A binder for this C40 family peptidase from Actinomycetes faces a chemically mixed site, built largely from loops. Aromatic rings, glycines and a proline lie among polar and charged groups, so burying nonpolar surface must be balanced against satisfying hydrogen bonds.

Target sequence: MRENKVRDSLSVAKNQKGDPYVYGAAGPNRFDCSGLTQFSYGRAGLYLPRTSDAQYRYVRHIDKSNIRRGDLMFFLNSGGVYHVGIFVGRNNGDAYILHASRPGTVVHRERVWTSQWRAGTLRRR

Starting minibinder, 81 residues: MSFLKEFKKLYKGFPPEQQKLFKEAEKLVKKIDSGDASPRDVDPQAHQVMNKLMRKKTPKNEKPVEIVSEFLNKAVKKYLQ

Predicted starting complex, target first:
């Protein structure tokens, strides 16, 4: 029932909308980016490691075209992974993310701002 | 500015590798404090510093993660006021 748990992870994350971004936080009411994903997946019974780069190495990498709601989006630059969030679907071809995005914001949904991301999943093949 | 001197005293007790990571965080906070960068501008690098610190965290050595996160969060709070 792994696919149910991935869907449930997204439901947990949606319940965190409005919680502030705080460096080093992993819940229950404050998050950084990988803290939100770890908390949400953990509450749904799925393990993720604490940091975004460890999460990237942990998950199965899939083509962007195969990403499904609840799967993870990883953002990279020359220094490695710098951000992670949860894919929530597409609208008019645009991908949308639910995340703890950056200092001064709250957990929220927004349109993805770049094509420079990688898809990862805990769903089985 | 004054919280920079306070946090510098605290990181002297870190293991050497964590002291290097605090110095990276200090450079980012100085850019915010001087107005040369916003928290958004430095966030990817701050995030990567936190990744490195958290990988080295142990039950007996949680202080570096706590101190650096507080340092970064204070700089952000000051900027947003």
């Amino acid at each position: 029932m792994r696919e149910n748990k991935v869907r449930d992870s997204l439901s947990v994350a949606k319940n965190q909308k409005g919680d502030p971004y705080v460096y080093g936080a992993a819940g229950p009411n404050r998050f950084d980016c990988s803290g939100l994903t770890q908390f949400s997946y953990g509450r749904a019974g799925l393990y993720l490691p604490r940091t975004s780069d460890a999460q990237y190495r942990y998950v199965r990498h899939i083509d962007k075209s195969n990403i499904r709601r609840g799967d993870l989006m990883f953002f990279l630059n020359s220094g490695g992974v710098y951000h992670v969030g949860i894919f929530v679907g597409r609208n008019n071809g645009d991908a949308y993310i639910l995340h703890a995005s950056r200092p001064g914001t709250v957990v929220h949904r927004e349109r993805v701002w770049t094509s420079q991301w990688r898809a990862g999943t805990l769903r089985r093949r | 500015m004054s919280f920079l001197k306070e946090f510098k005293k605290l990181y002297k007790g870190f293991p050497p590798e964590q002291q290097k990571l605090f110095k990276e965080a200090e450079k980012l906070v100085k850019k915010i404090d001087s107005g040369d960068a916003s928290p958004r501008d430095v966030d990817p690098q701050a995030h990567q510093v936190m990744n490195k610190l958290m990988r080295k965290k142990t039950p007996k050595n949680e202080k570096p993660v706590e101190i650096v996160s507080e340092f970064l969060n204070k700089a952000v709070k000051k900027y947003l006021q």

All structures and binding outcomes here are computer predictions, not measurements. Each round alters the working design, the best binder so far, and is compared with it.

## Round 1: Position 51

With p.Asn51Tyr, the modelled interface deteriorates sharply. The binder's Asn51, in helix 3, hydrogen-bonds to target Ser52 and rests against Thr51 and Asp53. The variant cannot be placed reliably, suggesting that this polar niche has no room for an aromatic ring.

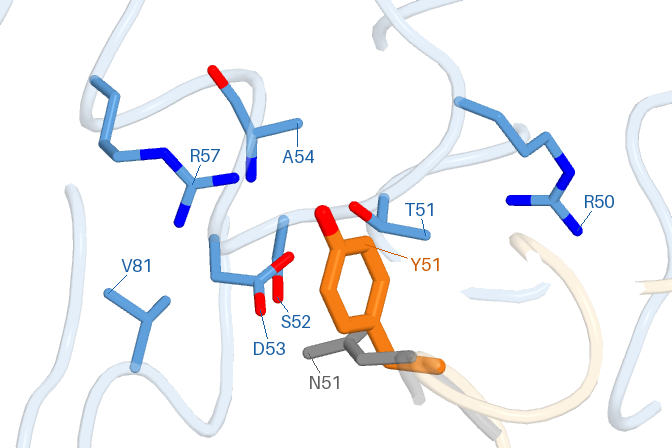
p.Asn51Tyr overlaid on the earlier pose near target Thr51, Ser52 and Asp53, with the old side chain gray, the new one orange and target residues blue. Dashes in these pictures mark polar contacts in a single prediction; the text follows the consensus of the predictions, so the two can differ.

## Round 2: Positions 48 and 73

The variant p.Gln48Leu + p.Asn73Thr is expected to be a stronger binder. In helix 3, leucine gives up glutamine's hydrogen bonds to target Asn77 and the Gly79 and Gly80 backbone, but lies against both glycines and Tyr82. In helix 4, threonine keeps the bond to the target's Tyr23 backbone while shifting its packing from Tyr23 to Pro103.

Binder Val76 and Lys77 gain contacts, and binder Arg40 leaves the like-charged target Arg102. Better nonpolar packing and less repulsion may both help, though neither substitution can be credited alone. Both enter the working design.

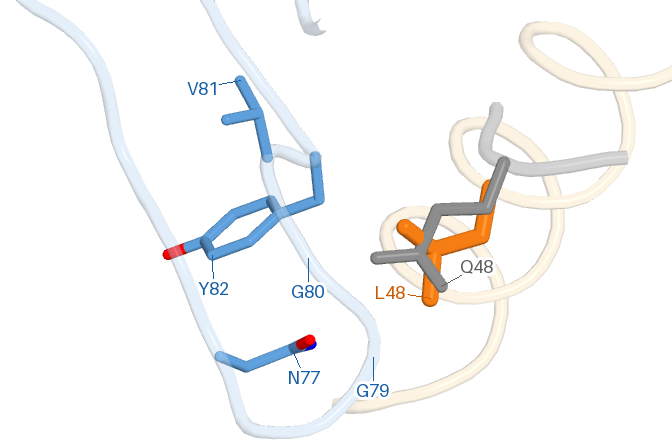
p.Gln48Leu beside target Asn77, Gly79, Gly80 and Tyr82.

## Round 3: Position 51

Introducing p.Asn51Leu gives what is expected to be a much weaker binder. In the working design, Asn51 bonds to target Ser52 and the Val81 backbone. Leucine makes no lasting contact, and the binder docks differently. Since the two residues are similar in size, the amide's hydrogen bonds probably matter.

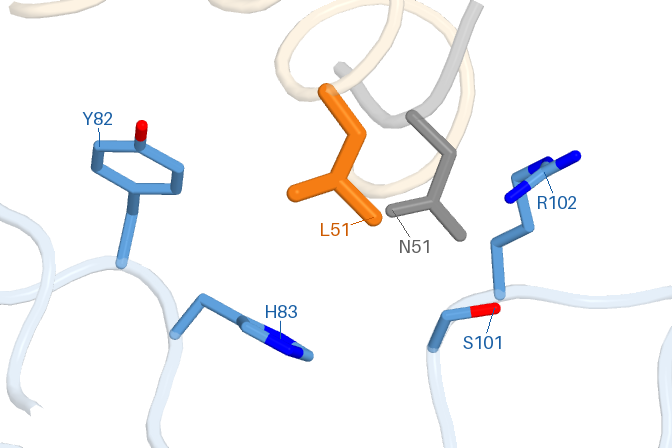
p.Asn51Leu near target Tyr82, His83, Ser101 and Arg102, with the old binder overlaid on the new pose.

## Round 4: Positions 44 and 80

The modelled interface deteriorates with p.Pro44Val + p.Leu80Gln. Valine in helix 3 meets target Tyr82 as proline does, while glutamine in helix 4 loses leucine's glancing contact with target Arg102 and Pro103. Binder His47 also loses its hold on target Cys33 and the Tyr82 backbone. Either substitution could be responsible.

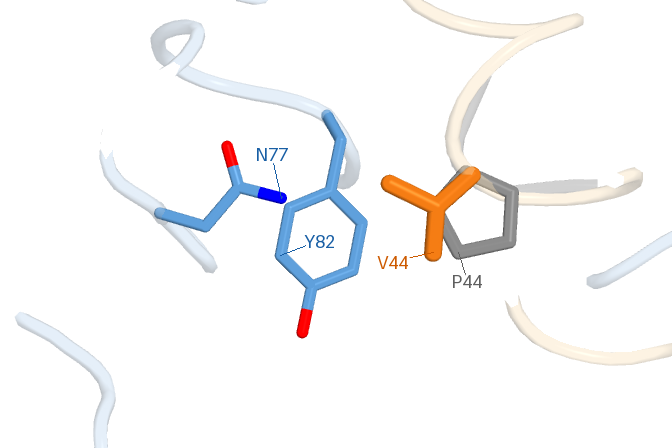
p.Pro44Val beside target Asn77 and Tyr82.

## Round 5: Position 69

After p.Ser69Asn, the modelled interface deteriorates greatly. The binder's Ser69, in helix 4, sits against target Tyr23. Asparagine is also polar, yet yields no dependable pose, which points to a shortage of space.

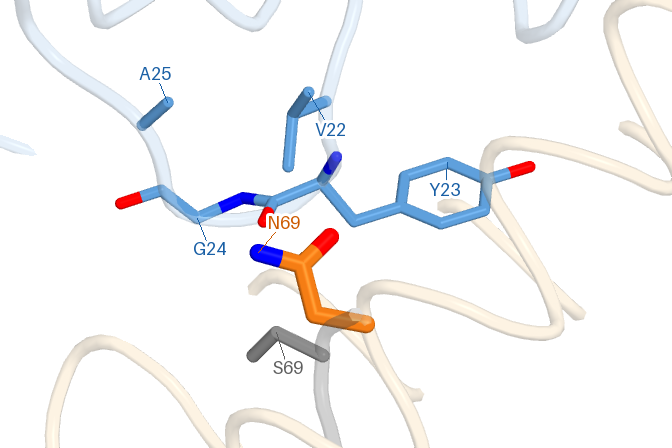
p.Ser69Asn overlaid on the earlier pose near target Val22, Tyr23 and Gly24.

## Round 6: Position 50

The p.Met50Arg variant is expected to be a far weaker binder. Methionine in helix 3 offers a flexible, nonpolar surface to target Tyr23. With arginine the binding mode is uncertain, perhaps because its charge is costly to bury there.

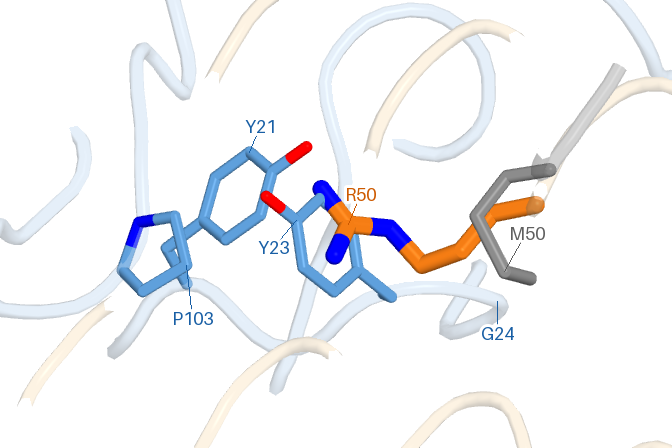
p.Met50Arg overlaid on the earlier pose near target Tyr21, Tyr23 and Gly24.

## Round 7: Positions 47 and 51

Combining p.His47Phe + p.Asn51Arg makes the modelled interface deteriorate severely. Binder His47, in helix 3, hydrogen-bonds to target Tyr21 and the Tyr82 backbone, which phenylalanine's ring cannot do. The binder repositions, with Phe47 against target His83, Ser101 and Trp113. Its Arg51 forms a salt bridge to target Glu110 but approaches the positive Arg102. These contacts apparently fail to replace the two original polar anchors.

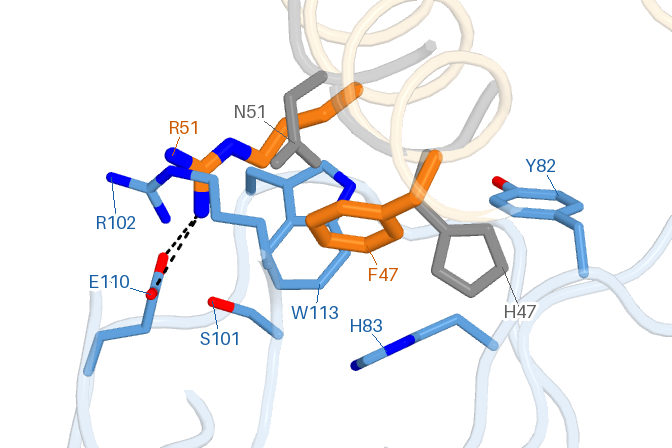
p.His47Phe + p.Asn51Arg near target His83, Arg102, Glu110 and Trp113, with the old binder overlaid on the new pose.

## Round 8: Position 55

A much weaker binder is expected from p.Arg55Asn. Arginine in helix 3 forms a salt bridge with target Asp53, whereas asparagine supplies neutral hydrogen bonds to Asp53 and Thr51. Binder Asp43 also loses its bond to target Tyr23, and binder Arg40 again nears target Arg102. The charge pair may help hold the whole helix in register.

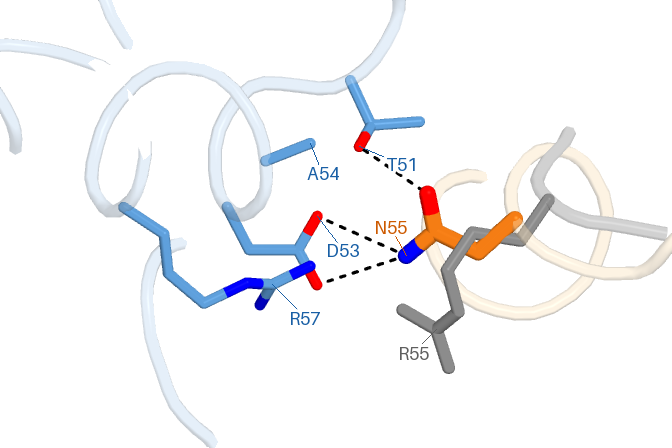
p.Arg55Asn beside target Thr51, Asp53 and Arg57.

## Round 9: Position 69

With p.Ser69Met, the modelled interface deteriorates steeply. Methionine might seem a good partner for target Tyr23, but no convincing pose emerges. Polar and nonpolar replacements for serine fare alike, so their greater size is the likely problem.

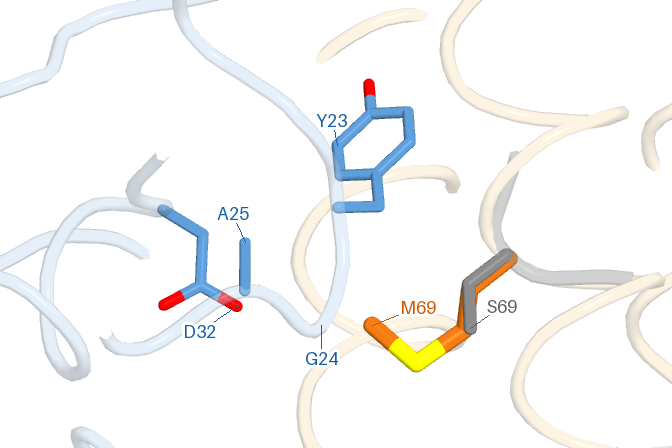
p.Ser69Met overlaid on the earlier pose near target Tyr23, Gly24 and Asp32.

## Round 10: Positions 73 and 76

The pair p.Thr73Glu + p.Val76Gln is expected to give a far weaker binder. In helix 4, Thr73 bonds to the target's Tyr23 backbone, both residues touch target Pro103, and Val76 also meets Tyr23. The variant's placement is uncertain. Longer, more polar side chains plausibly suit these rings poorly, although their separate effects are unknown.

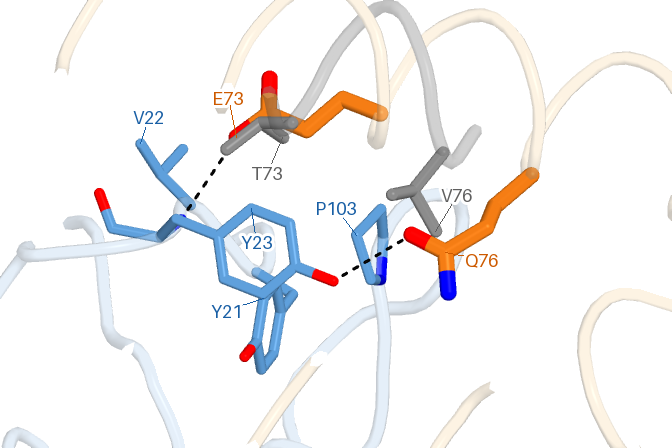
p.Thr73Glu + p.Val76Gln near target Tyr23 and Pro103.

## Round 11: Position 54

The modelled interface deteriorates on introducing p.Met54His. Methionine in helix 3 lies against target Gly24 and Arg50; histidine keeps both contacts and adds Thr51. The contacts do not explain the decline, though a rigid ring may adapt less well than a flexible chain.

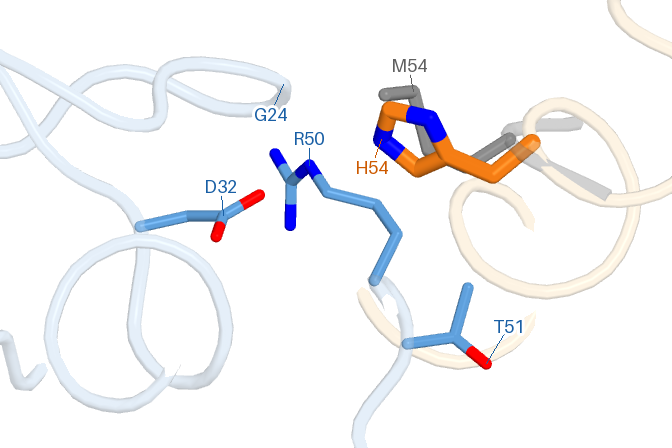
p.Met54His beside target Gly24, Arg50 and Thr51.

## Round 12: Position 80

The p.Leu80Val variant is expected to be a much weaker binder. The shorter valine loses leucine's marginal contact with target Arg102 and Pro103, and binder Leu48 slips off target Gly80. These small changes hardly explain so large an effect; valine's lower helix propensity may contribute.

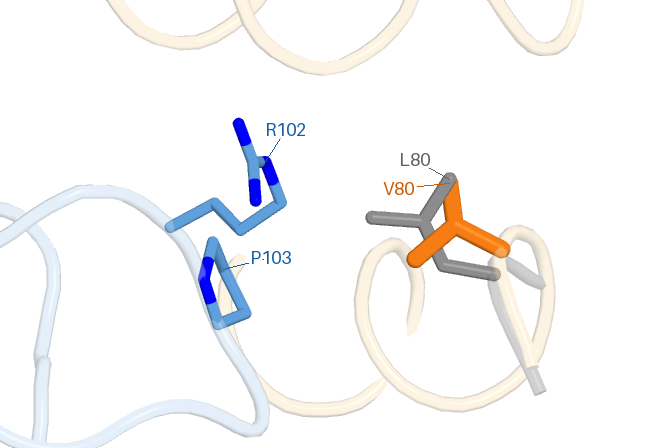
p.Leu80Val near target Arg102 and Pro103.

## Round 13: Positions 46 and 73

Under p.Ala46Met + p.Thr73Met, the modelled interface deteriorates drastically. Binder Ala46, in helix 3, fits against target Tyr23, while Thr73 bonds to that residue's backbone. The methionines add bulk and remove threonine's hydroxyl, and either change could explain the absence of a reliable pose.

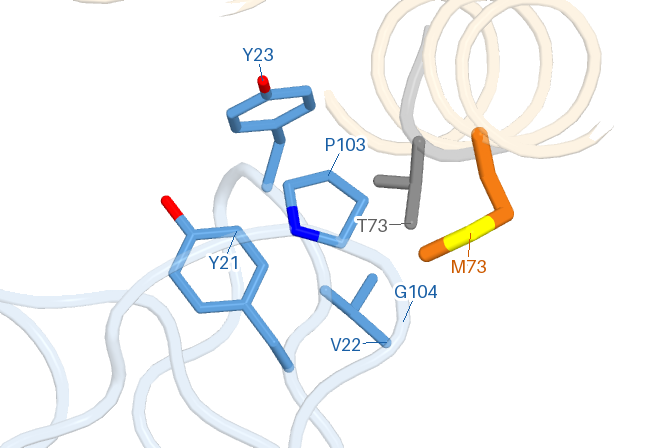
p.Thr73Met overlaid on the earlier pose near target Tyr23, Pro103 and Gly104.

## Round 14: Position 54

With p.Met54Gln, the modelled interface is essentially unchanged. Glutamine keeps methionine's contact with target Arg50 and trades Gly24 for Thr51. Set beside histidine, this suggests that flexibility matters more here than hydrophobicity. The working design retains methionine.

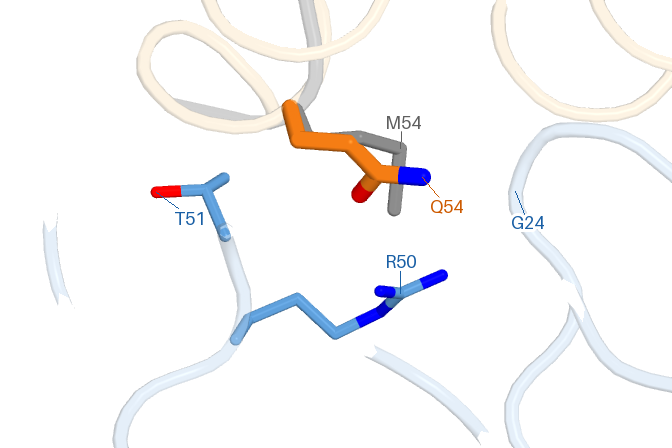
p.Met54Gln beside target Gly24, Arg50 and Thr51.

## Round 15: Positions 46 and 77

A far weaker binder is expected from p.Ala46Leu + p.Lys77Trp. Leucine still touches target Tyr23, but binder Val76 no longer does. In helix 4, tryptophan keeps lysine's contact with target Pro103 and loses Gly104, while binder Arg40 approaches target Arg102. Added bulk at either position may displace the helices.

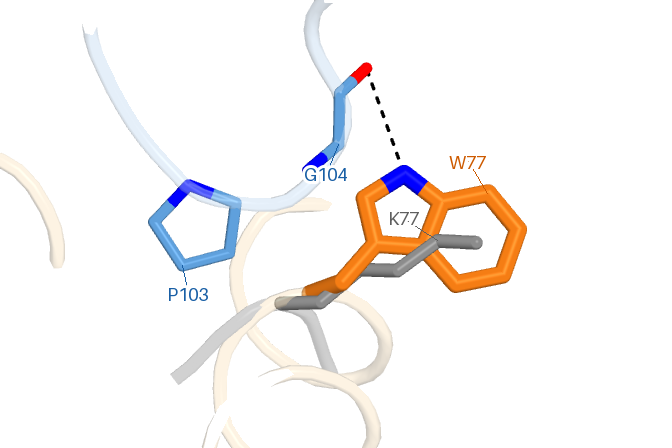
p.Lys77Trp beside target Pro103 and Gly104.

## Round 16: Position 47

The modelled interface improves with p.His47Gln. Glutamine gives up histidine's bonds to target Tyr21 and the Tyr82 backbone, along with packing on Tyr23 and Cys33. It stays against Tyr82 and forms hydrogen bonds to target His83 and the Ser101 backbone. The flexible amide presumably finds better bonding geometry despite touching fewer residues, and the substitution is kept.

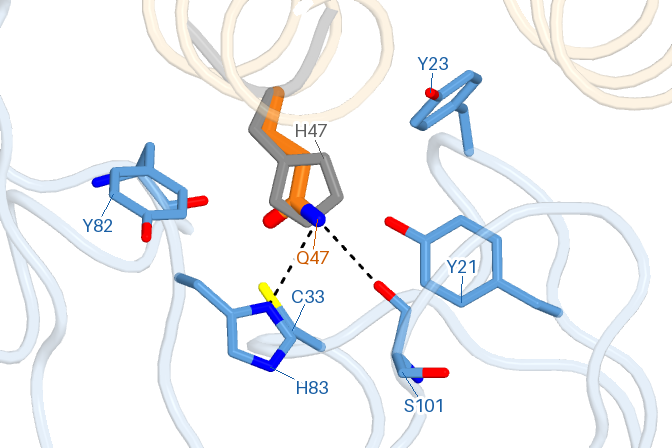
p.His47Gln among target Tyr21, Tyr23, Cys33, Tyr82, His83 and Ser101.

## The resulting design

The best design carries p.His47Gln + p.Gln48Leu + p.Asn73Thr. It is expected to be a far stronger binder than the starting protein, and its interface is modelled with confidence.

Final sequence: MSFLKEFKKLYKGFPPEQQKLFKEAEKLVKKIDSGDASPRDVDPQAQLVMNKLMRKKTPKNEKPVEIVSEFLTKAVKKYLQ

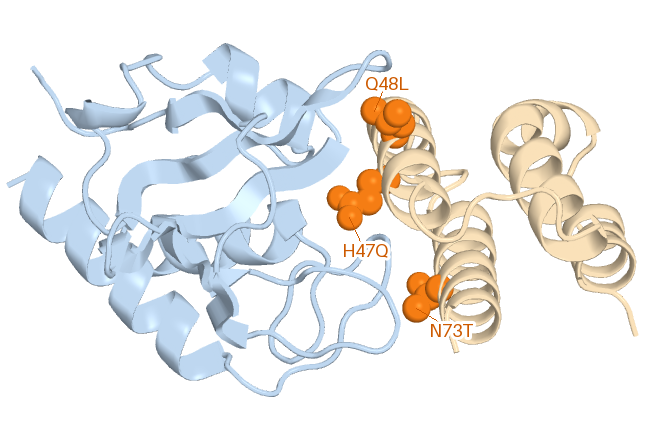
The final complex, with the target pale blue, the binder pale orange and side chains that differ from the start as orange spheres.

The predictions favor two helices closing around target Tyr23, with small residues at binder positions 46 and 69, nonpolar Met50, Leu72 and Val76, and hydrogen bonds from Asp43 and Thr73. Binder Thr73, Val76 and Lys77 cover target Pro103, while Pro44 and Leu48 lie against target Tyr82. Several of these preferences rest on paired substitutions or untested contacts and remain tentative.

The favored polar anchors are binder Gln47 for target His83 and Ser101, Asn51 for Ser52 and Val81, and Arg55 for Asp53. Position 54 accepts flexible methionine or glutamine, and position 80 is best left as leucine. The predictions argue against crowding Tyr23, placing arginine at position 50, or giving up the amide at 51 or the positive charge at 55.